Scientist: The target is a DUF930 domain-containing protein: MRKFLPAALSAFFLALQAFTPAFAIDANVMRQLNVLAPEERLEQRCDIEAMERIATEQKGMKPDKVIAYTFGDPEVGKNSIKASGAVFRSAGEWYKLKYKCQLKSDSLSIQSFDYRVGDKIPEEQWKKLYLYD

The starting binder is a nanobody, numbered sequentially along its chain: EVQLVESGGGLVQPGGSLRLSCAASGFTLGGPRRIGWVRRAPGKGEELVARIDTYSGSTYYADSVKGRFTISADISKNTAYLQMNSLRVEDTAVYYCARFDNYTILGGLFDIWGQGTLVTVSS

Folding the sequences together gives this model.
């Protein structure tokens, strides 16, 4: 929340002060990311961003798993990843996903993130694609 | 009662070799599982030294061990291995086998850890 809103109705807005900084990573997740190899850390960080963005922006979606490479390996650059063959799971169903993710120089903060949700993956394909519950 | 049990640690001289084993129970290797070896040296943080995707066979090695360590998995024995050659004093650490799946979740990246096995490299 970057906009300062001095709303005169602020007496009602205690619920608006959920001051989790937008996109703050839990300390345990941060510790685990720091154990990973740099390229894997990049992938995992960007997968987390995908889940957060989809949950926020796609009505009725509650992603709980992302795989960046089900339909092809991502293109990896310096602090950037383009996952054209990704998938995610929401409410027990799997969906195709494409995303582009750029991290800032700290290799953890999101500089930019774009995505597109694709088609639901038919259940008969899940075993072949290693998509487990 | 999902478990990983490490074995094969011990005392070895510099230049020597050890093979660590990580026996899985309560789940099968293969499919969307990744197994990694994480080490913690005295007074140091954790370092992922090697990882294998059990469904693809794809591997990762830290620069500090590349060319000297080899990770593998035997699906039929439900066991992963770390072959450690040309050991150095700085390889002294407790080595943990850890599992994480081929997918990312919000709550955790390593979901099962073994108890650790000590490797001591000294002359």
């Amino acid at each position: 929340m970057r906009k300062f809103l001095p709303a005169a109705l602020s007496a009602f807005f205690l619920a608006l002060q959920a001051f989790t900084p937008a996109f703050a990573i839990d300390a345990n997740v941060m510790r685990q990311l720091n154990v990973l190899a740099p390229e894997e850390r990049l992938e995992q960080r960007c997968d987390i961003e995908a889940m957060e963005r989809i949950a926020t922006e796609q009505k009725g979606m509650k992603p709980d798993k992302v795989i960046a490479y089900t339909f092809g390996d991502p293109e990896v650059g310096k602090n950037s990843i383009k996952a054209s063959g990704a998938v995610f799971r929401s409410a027990g169903e799997w969906y195709k996903l494409k995303y582009k993710c750029q991290l800032k120089s700290d290799s953890l903060s999101i500089q930019s993130f774009d995505y597109r949700v694709g088609d639901k993956i038919p259940e008969e394909q899940w075993k072949k694609l290693y998509l487990y519950d | 009662e999902v478990q990983l049990v490490e074995s094969g640690g011990g005392l070895v001289q510099p230049g020597g070799s050890l093979r660590l084993s990580c026996a899985a129970s309560g789940f099968t290797l293969g499919g969307p599982r990744r197994i990694g070896w994480v080490r913690r040296a005295p007074g140091k943080g954790e370092e992922l030294v090697a990882r294998i995707d059990t469904y693809s066979g794809s591997t990762y090695y830290a620069d500090s061990v590349k060319g000297r360590f080899t990770i593998s998995a035997d699906i039929s024995k439900n066991t992963a291995y770390l072959q450690m050659n040309s050991l150095r004093v700085e390889d002294t650490a407790v080595y943990y086998c850890a599992r994480f799946d081929n997918y990312t979740i919000l709550g955790g990246l390593f979901d099962i850890w073994g108890q650790g096995t000590l490797v001591t490299v000294s002359s």

The structures and binding effects here are all predicted rather than measured.

Binder Arg51 forms a salt bridge with target Glu40, while binder Phe110 rests on target Val35 and Leu36. Is complex formation favoured or disfavoured by Arg51→Lys with Phe110→His?

Colleague: Disfavoured, as predicted, so the start remains the working design. No reliable pose emerges. Lysine keeps the charge but has less reach, and histidine may be too polar for that hydrophobic patch.

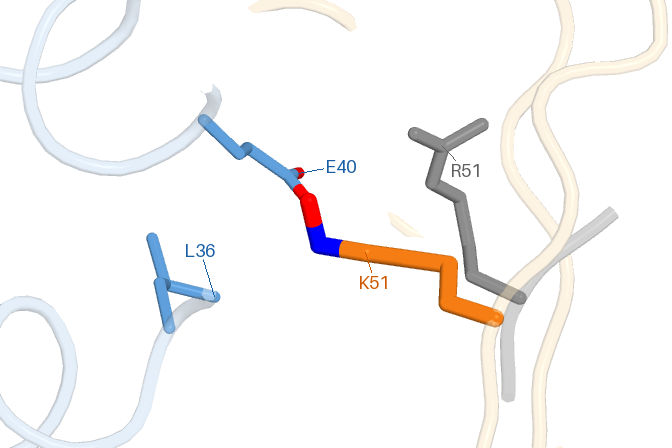
Arg51→Lys near target Leu36 and Glu40, with the old side chain gray, the new one orange and target residues blue. The close-ups each come from a single predicted structure, whose polar contacts are dashed; the text counts only contacts that most of the models share.

Scientist: In the binder's CDR3 loop, Thr104 hydrogen-bonds to target Asp47 and Val66, and Leu109 nestles among target Gln32, Leu33, Leu36 and Gln44. What is the predicted binding consequence of Thr104→Met with Leu109→Glu?

Colleague: Decline. The mutant cannot be placed with confidence, but putting a charge beside the target's leucines is probably costly.

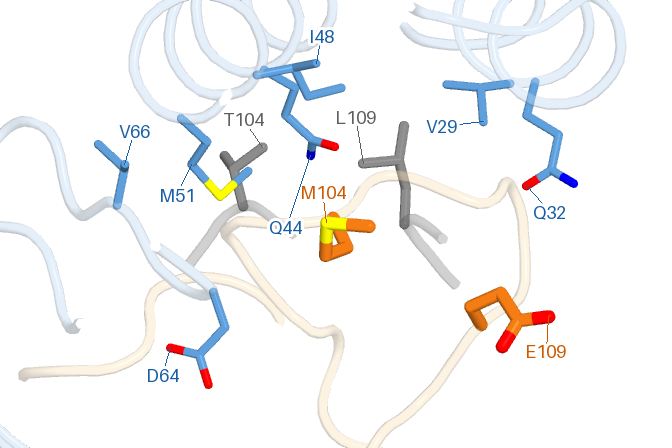
Thr104→Met and Leu109→Glu with target Gln32, Gln44, Ile48 and Val66.

Scientist: Binder Ile105 grazes target Ile48, Met51, Asp64 and Lys65, and binder Leu106 leans on Met51. Could Ile105→His with Leu106→Tyr boost binding?

Colleague: Yes, a boost is predicted, and both enter the working design. His105 sits against target Asp64, Tyr106 has no lasting contact, and binder Phe110 now also rests on target Gln32. Histidine may suit the acidic neighbour, though neither mutation is tested alone.

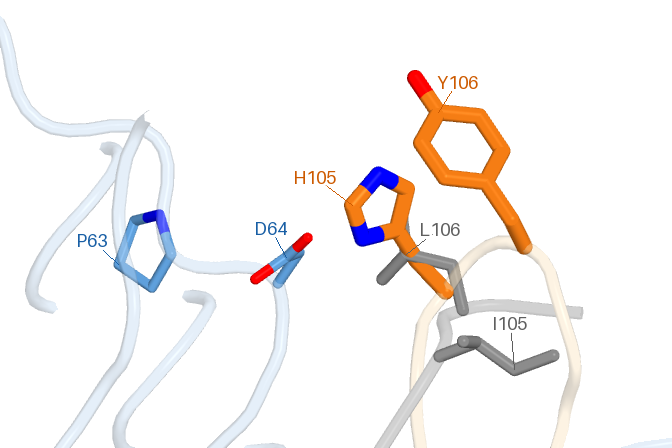
Ile105→His and Leu106→Tyr near target Pro63 and Asp64, with the old binder laid onto the new pose.

Scientist: Binder Tyr103 now lies on target Val29, Ile48 and Met51, its backbone bonding to Gln44, while binder Gly108 skims target Gln32. How does Tyr103→Asp with Gly108→His change affinity?

Colleague: It is predicted to lower it greatly, leaving no dependable pose. A small acid is probably a poor substitute for a ring on those hydrophobic helix residues.

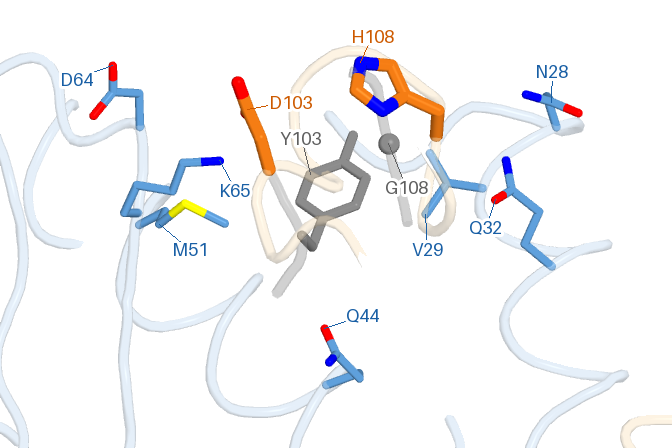
Tyr103→Asp and Gly108→His with target Val29, Gln32, Gln44 and Met51.

Scientist: Binder Asn102 touches target Lys65, and binder Leu109 covers target Leu33 and Leu36. Is the Asn102→Pro, Leu109→Gly mutant worse at binding than the working design?

Colleague: Yes, it is modelled as worse. Pro102 meets target Ile67, Gly109 hardly reaches the target, and the pose shifts, pulling binder Tyr103 off target Val29. Removing leucine's side chain may loosen the loop.

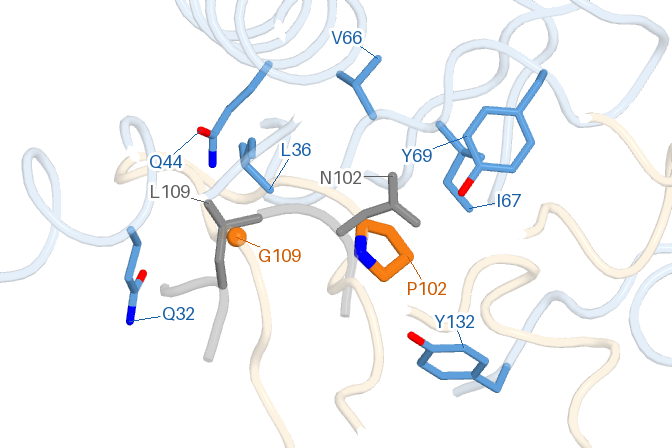
Asn102→Pro and Leu109→Gly with target Gln32, Leu36, Ile67 and Tyr69.

Scientist: Binder Leu109 and Phe110 together cover target Gln32, Leu33, Val35 and Leu36. Does Leu109→Phe with Phe110→Tyr favour or disfavour the complex?

Colleague: It favours it in the predictions, and both carry forward. Phe109 keeps leucine's contacts and adds target Val29, while Tyr110 hydrogen-bonds to the backbone of target Val35. Binder Arg33 also gains a salt bridge to target Asp73. Adding polar bonds while preserving hydrophobic cover may explain the gain.

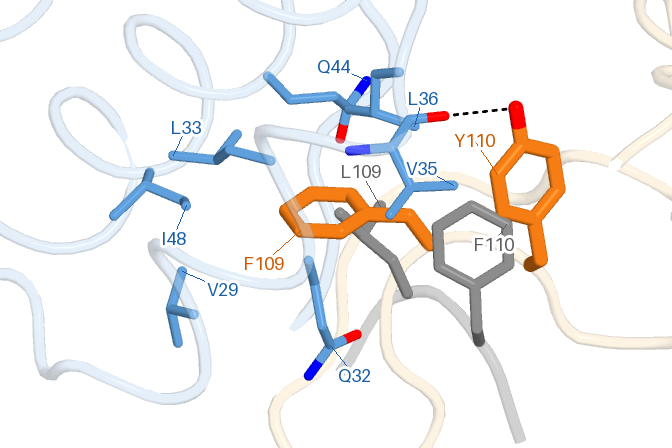
Leu109→Phe and Phe110→Tyr with target Val29, Gln32, Val35 and Leu36.

Scientist: Binder Asn102 now hydrogen-bonds to target Val66 and Tyr69, and binder Tyr103 still lies on the target helices. What verdict describes predicted binding after Asn102→Arg with Tyr103→Phe?

Colleague: Decline, and a large one. The binder shifts, with Arg102 bonding to the backbones of target Tyr130 and Tyr132, and Phe103 moving to target Lys65, Ile67, Trp94 and Tyr132. These contacts apparently cannot replace the old arrangement.

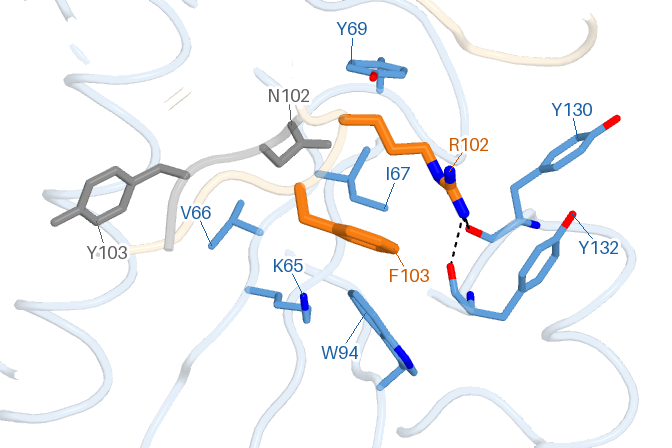
Asn102→Arg and Tyr103→Phe near target Lys65, Trp94 and Tyr132, with the old binder laid onto the new pose.

Scientist: Binder Arg51 pairs with target Glu40, and binder Tyr103 touches target Val29, Ile48 and Met51. Could Arg51→Glu with Tyr103→Met strengthen binding?

Colleague: No, binding is expected to fall sharply. Glu51 puts a negative charge beside target Glu40, probably turning attraction into repulsion. Met103 keeps target Val29 and Ile48 but misses Met51.

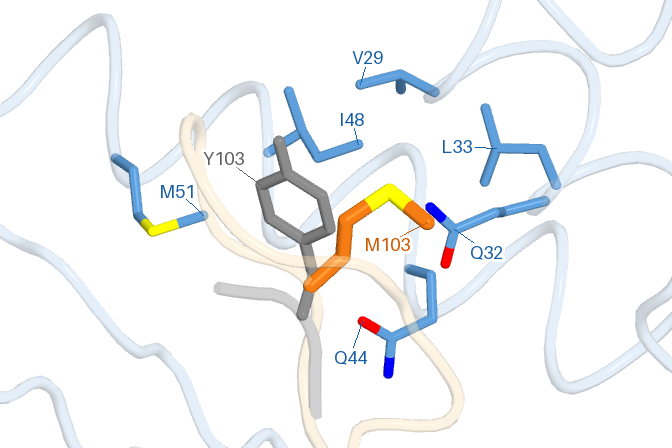
Tyr103→Met with target Val29, Gln44, Ile48 and Met51.

Scientist: Binder Thr104 now rests against target Lys65, and binder Phe109 against target Val29, Leu33 and Leu36. What does Thr104→Arg with Phe109→Gln do to affinity?

Colleague: Computed affinity drops steeply, and the pose is uncertain. Arginine may clash with the lysine's positive charge, and glutamine likely covers the hydrophobic patch poorly.

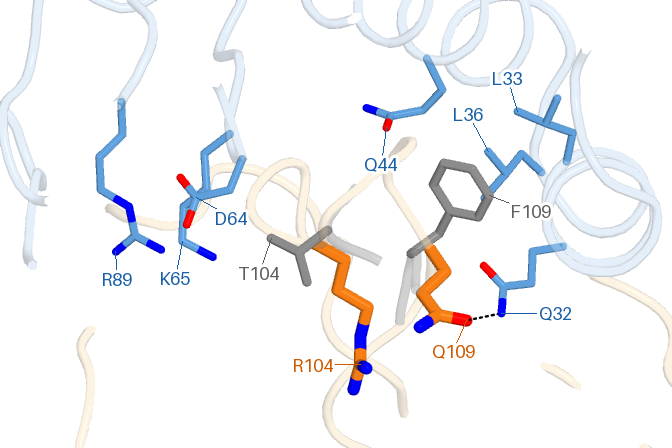
Thr104→Arg and Phe109→Gln with target Leu33, Leu36, Lys65 and Arg89.

Scientist: Binder Tyr103 and Phe109 both contact target Val29 and Gln44. Does the Tyr103→Leu, Phe109→Gly mutant bind worse than the working design?

Colleague: Yes, that is the prediction. In a shifted pose, Gly109 only brushes target Gln32, while Leu103 spreads across target Val29, Gln32, Leu33, Gln44 and Ile48. Leucine may partly fill the space vacated by Phe109, without making up for both lost rings.

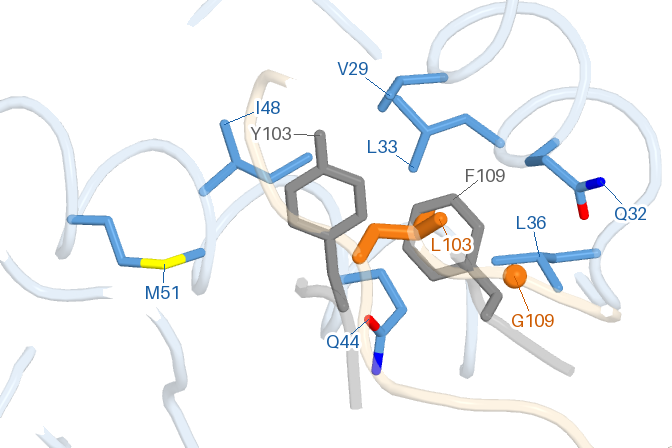
Tyr103→Leu and Phe109→Gly with target Val29, Gln32, Leu33 and Ile48.

Scientist: Binder Asn102 bonds to target Val66 and Tyr69, and binder Tyr103 to target Gln44. Is association favoured or disfavoured by Asn102→Pro with Tyr103→Phe?

Colleague: Strongly disfavoured, as modelled. The pose moves, Pro102 touches target Ile67, and Phe103 leaves the helices for target Lys65, Ile67 and Trp94. Proline lacks asparagine's side-chain amide and restricts the backbone, which may redirect the loop.

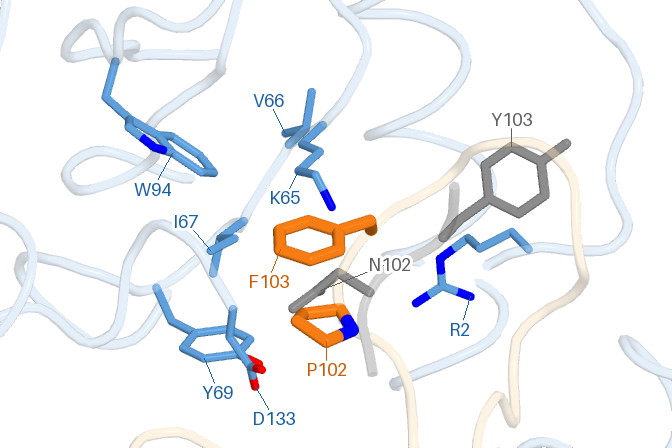
Asn102→Pro and Tyr103→Phe with target Lys65, Ile67, Tyr69 and Trp94.

Scientist: Binder Phe100 contacts target Leu36, Glu40 and Gln44, and binder Phe109 spans target Val29, Leu33 and Leu36. Could Phe100→Ile with Phe109→Leu tighten binding?

Colleague: Yes, tighter binding is predicted, and this becomes the working design. Ile100 touches only target Leu36, and the restored Leu109 gives up target Val29. Binder Arg33 loses its salt bridge, but binder Asp101 and Tyr110 gain backbone hydrogen bonds to target Gln44 and Gln32, respectively. Smaller side chains may let the loop settle better.

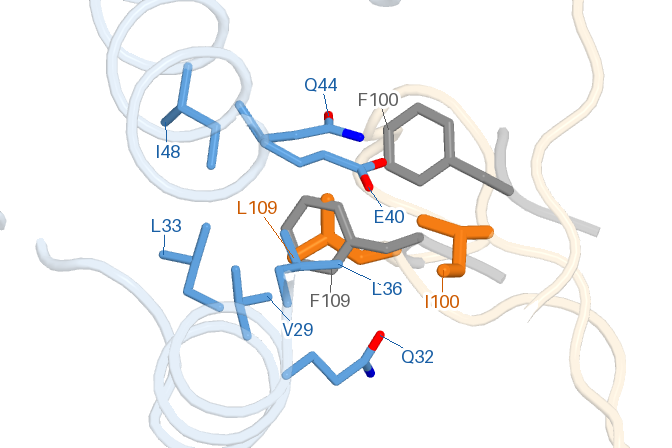
Phe100→Ile and Phe109→Leu with target Gln32, Leu36, Glu40 and Gln44.

Scientist: With binder Ile100 on target Leu36, and binder Tyr103 on target Val29, Ile48 and Met51, how does Ile100→Phe with Tyr103→Phe alter affinity?

Colleague: It lowers predicted affinity greatly. Phe100 finds no stable contact, and binder Asn102 loses its bond to target Tyr69. Phe103 keeps tyrosine's partners, so the contacts do not fully explain so large a drop.

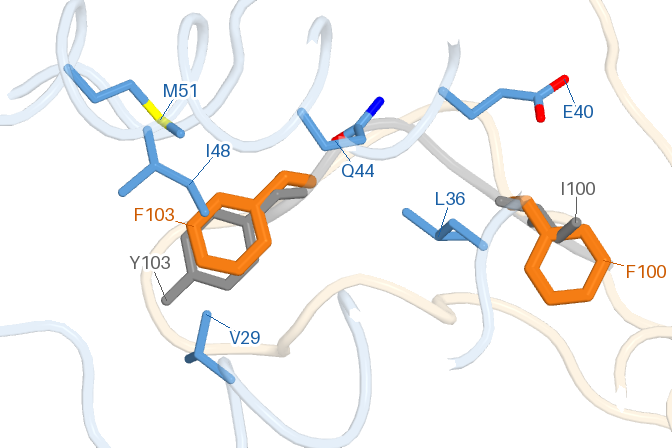
Ile100→Phe and Tyr103→Phe with target Val29, Leu36, Ile48 and Met51.

Scientist: Binder Thr104 touches target Lys65, and binder Gly108 just reaches target Gln32. Is the Thr104→Tyr, Gly108→Gln mutant a poorer binder than the working design?

Colleague: Yes, far poorer by prediction. Gln108 still only skims its neighbour. Tyr104 moves onto target Val29 and Met51, while binder Tyr103 loses Val29, suggesting that the two rings compete for one surface.

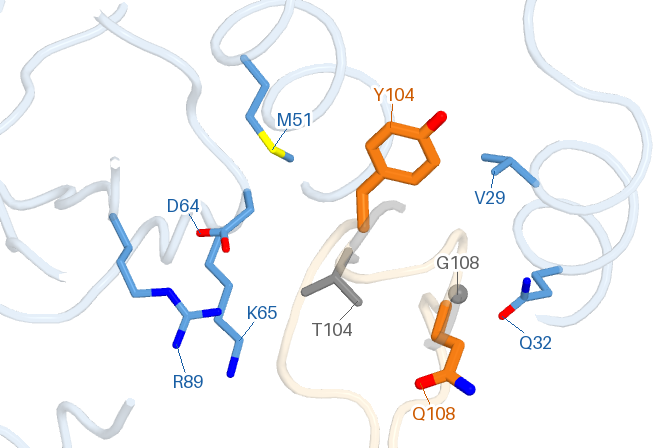
Thr104→Tyr and Gly108→Gln with target Val29, Gln32, Met51 and Lys65.

Scientist: Binder Pro32, in CDR1, lies against target Tyr130, and binder Ile100 against target Leu36. Is complex formation helped or hindered by Pro32→Asn with Ile100→Phe?

Colleague: Greatly hindered, the predictions say. Asn32 makes no consistent contact. Phe100 adds target Glu40 and Gln44, but binder Asp101 and Tyr110 lose their bonds to target Gln44 and Val35. The larger ring may unsettle CDR3, though losing proline could also matter.

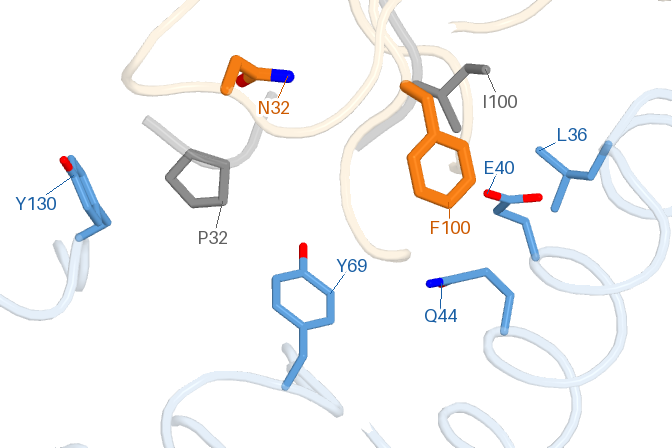
Pro32→Asn and Ile100→Phe with target Leu36, Glu40, Gln44 and Tyr130.

Scientist: Binder Tyr55, in CDR2, also touches target Tyr130, while binder Leu109 covers target Leu33 and Leu36. What is expected for binding with Tyr55→Asp and Leu109→Glu?

Colleague: Decline, a steep one. The pose changes and Asp55 has no regular partner. Glu109 hydrogen-bonds to target Gln44 but loses Leu33, and that bond probably cannot repay the cost of burying a charge.

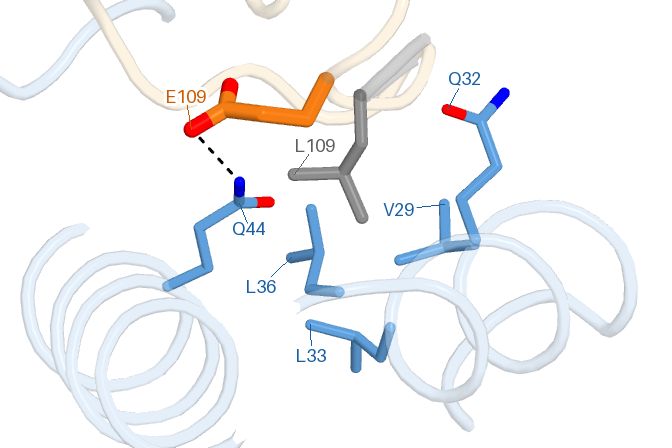
Leu109→Glu with target Gln32, Leu33, Leu36 and Gln44.

Scientist: Binder Ile100 and Leu109 share target Leu36, and Leu109's backbone bonds to target Gln32. Could Ile100→Tyr with Leu109→Thr enhance binding?

Colleague: No, modelled binding is much weaker. Tyr100 adds target Glu40, Thr109 loses target Gln32 and Leu33, and the binder shifts. A bulkier residue at 100 and a shorter one at 109 may misalign the loop.

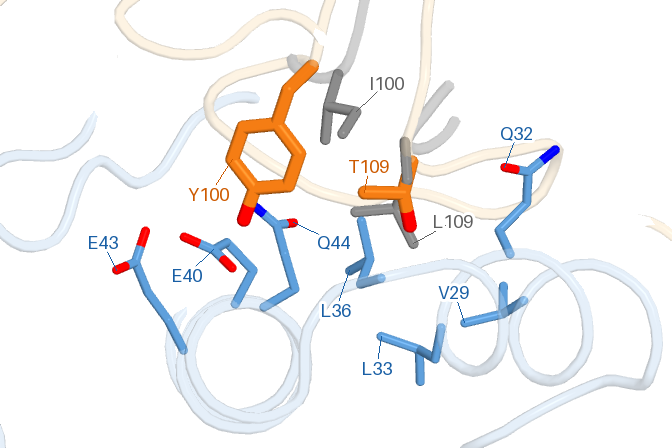
Ile100→Tyr and Leu109→Thr with target Gln32, Leu33, Leu36 and Glu40.

Scientist: Binder His105 now only grazes target Pro63, while binder Leu109 sits among target Gln32, Leu33, Leu36 and Gln44. How does affinity respond to His105→Ile with Leu109→Asn?

Colleague: It is predicted to fall a long way. Ile105 gains a backbone hydrogen bond with target Asp64, but Asn109 loses target Leu33. Asparagine roughly resembles leucine in shape, so its polarity is a plausible culprit.

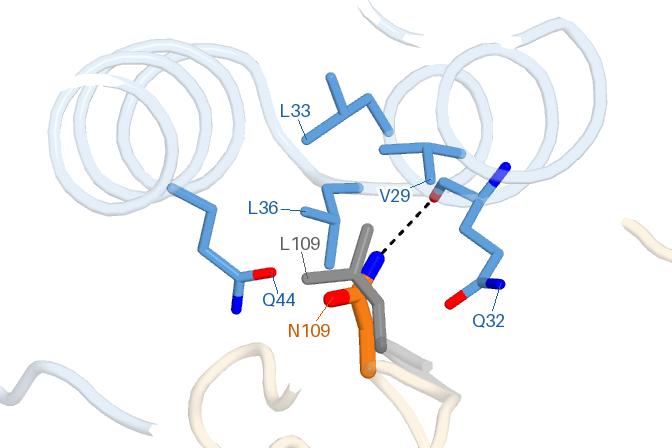
Leu109→Asn with target Gln32, Leu33, Leu36 and Gln44.

Scientist: Which design is best overall?

Colleague: The working design, predicted to bind far better than the start, carries Phe100→Ile, Ile105→His, Leu106→Tyr and Phe110→Tyr: EVQLVESGGGLVQPGGSLRLSCAASGFTLGGPRRIGWVRRAPGKGEELVARIDTYSGSTYYADSVKGRFTISADISKNTAYLQMNSLRVEDTAVYYCARIDNYTHYGGLYDIWGQGTLVTVSS

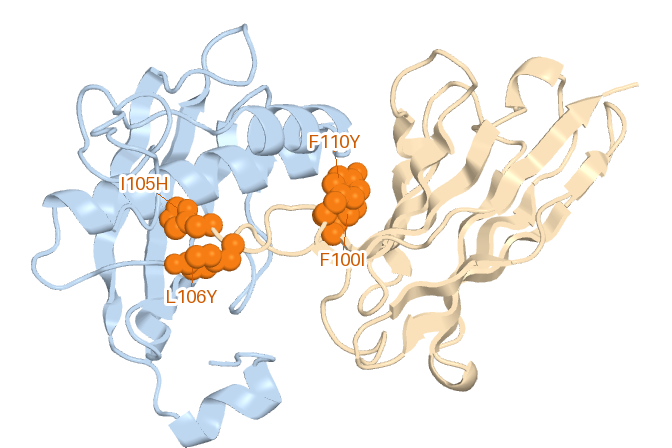
The whole final complex, with the target pale blue, the binder pale orange and side chains that differ from the start as orange spheres.

Scientist: What does this target want from a binder?

Colleague: The predictions favour hydrophobic CDR3 side chains on the target's helical face, secured by hydrogen bonds. That means binder leucine or phenylalanine at 109 on target Leu33 and Leu36, tyrosine at 103 on target Val29, Ile48 and Met51, tyrosine at 110 bonding to target Val35, and a compact isoleucine at 100.

Around that core, they favour binder arginines near target Glu40 and Glu43, binder Asp101 opposite target Lys65, binder Asn102 bonding to target Tyr69, and binder Pro32 and Tyr55 against target Tyr130.

They argue against polar residues or glycine at binder position 109, replacing Tyr103, enlarging Thr104, and placing an acid beside target Glu40. Because the mutations come in pairs, each single-position preference remains an inference.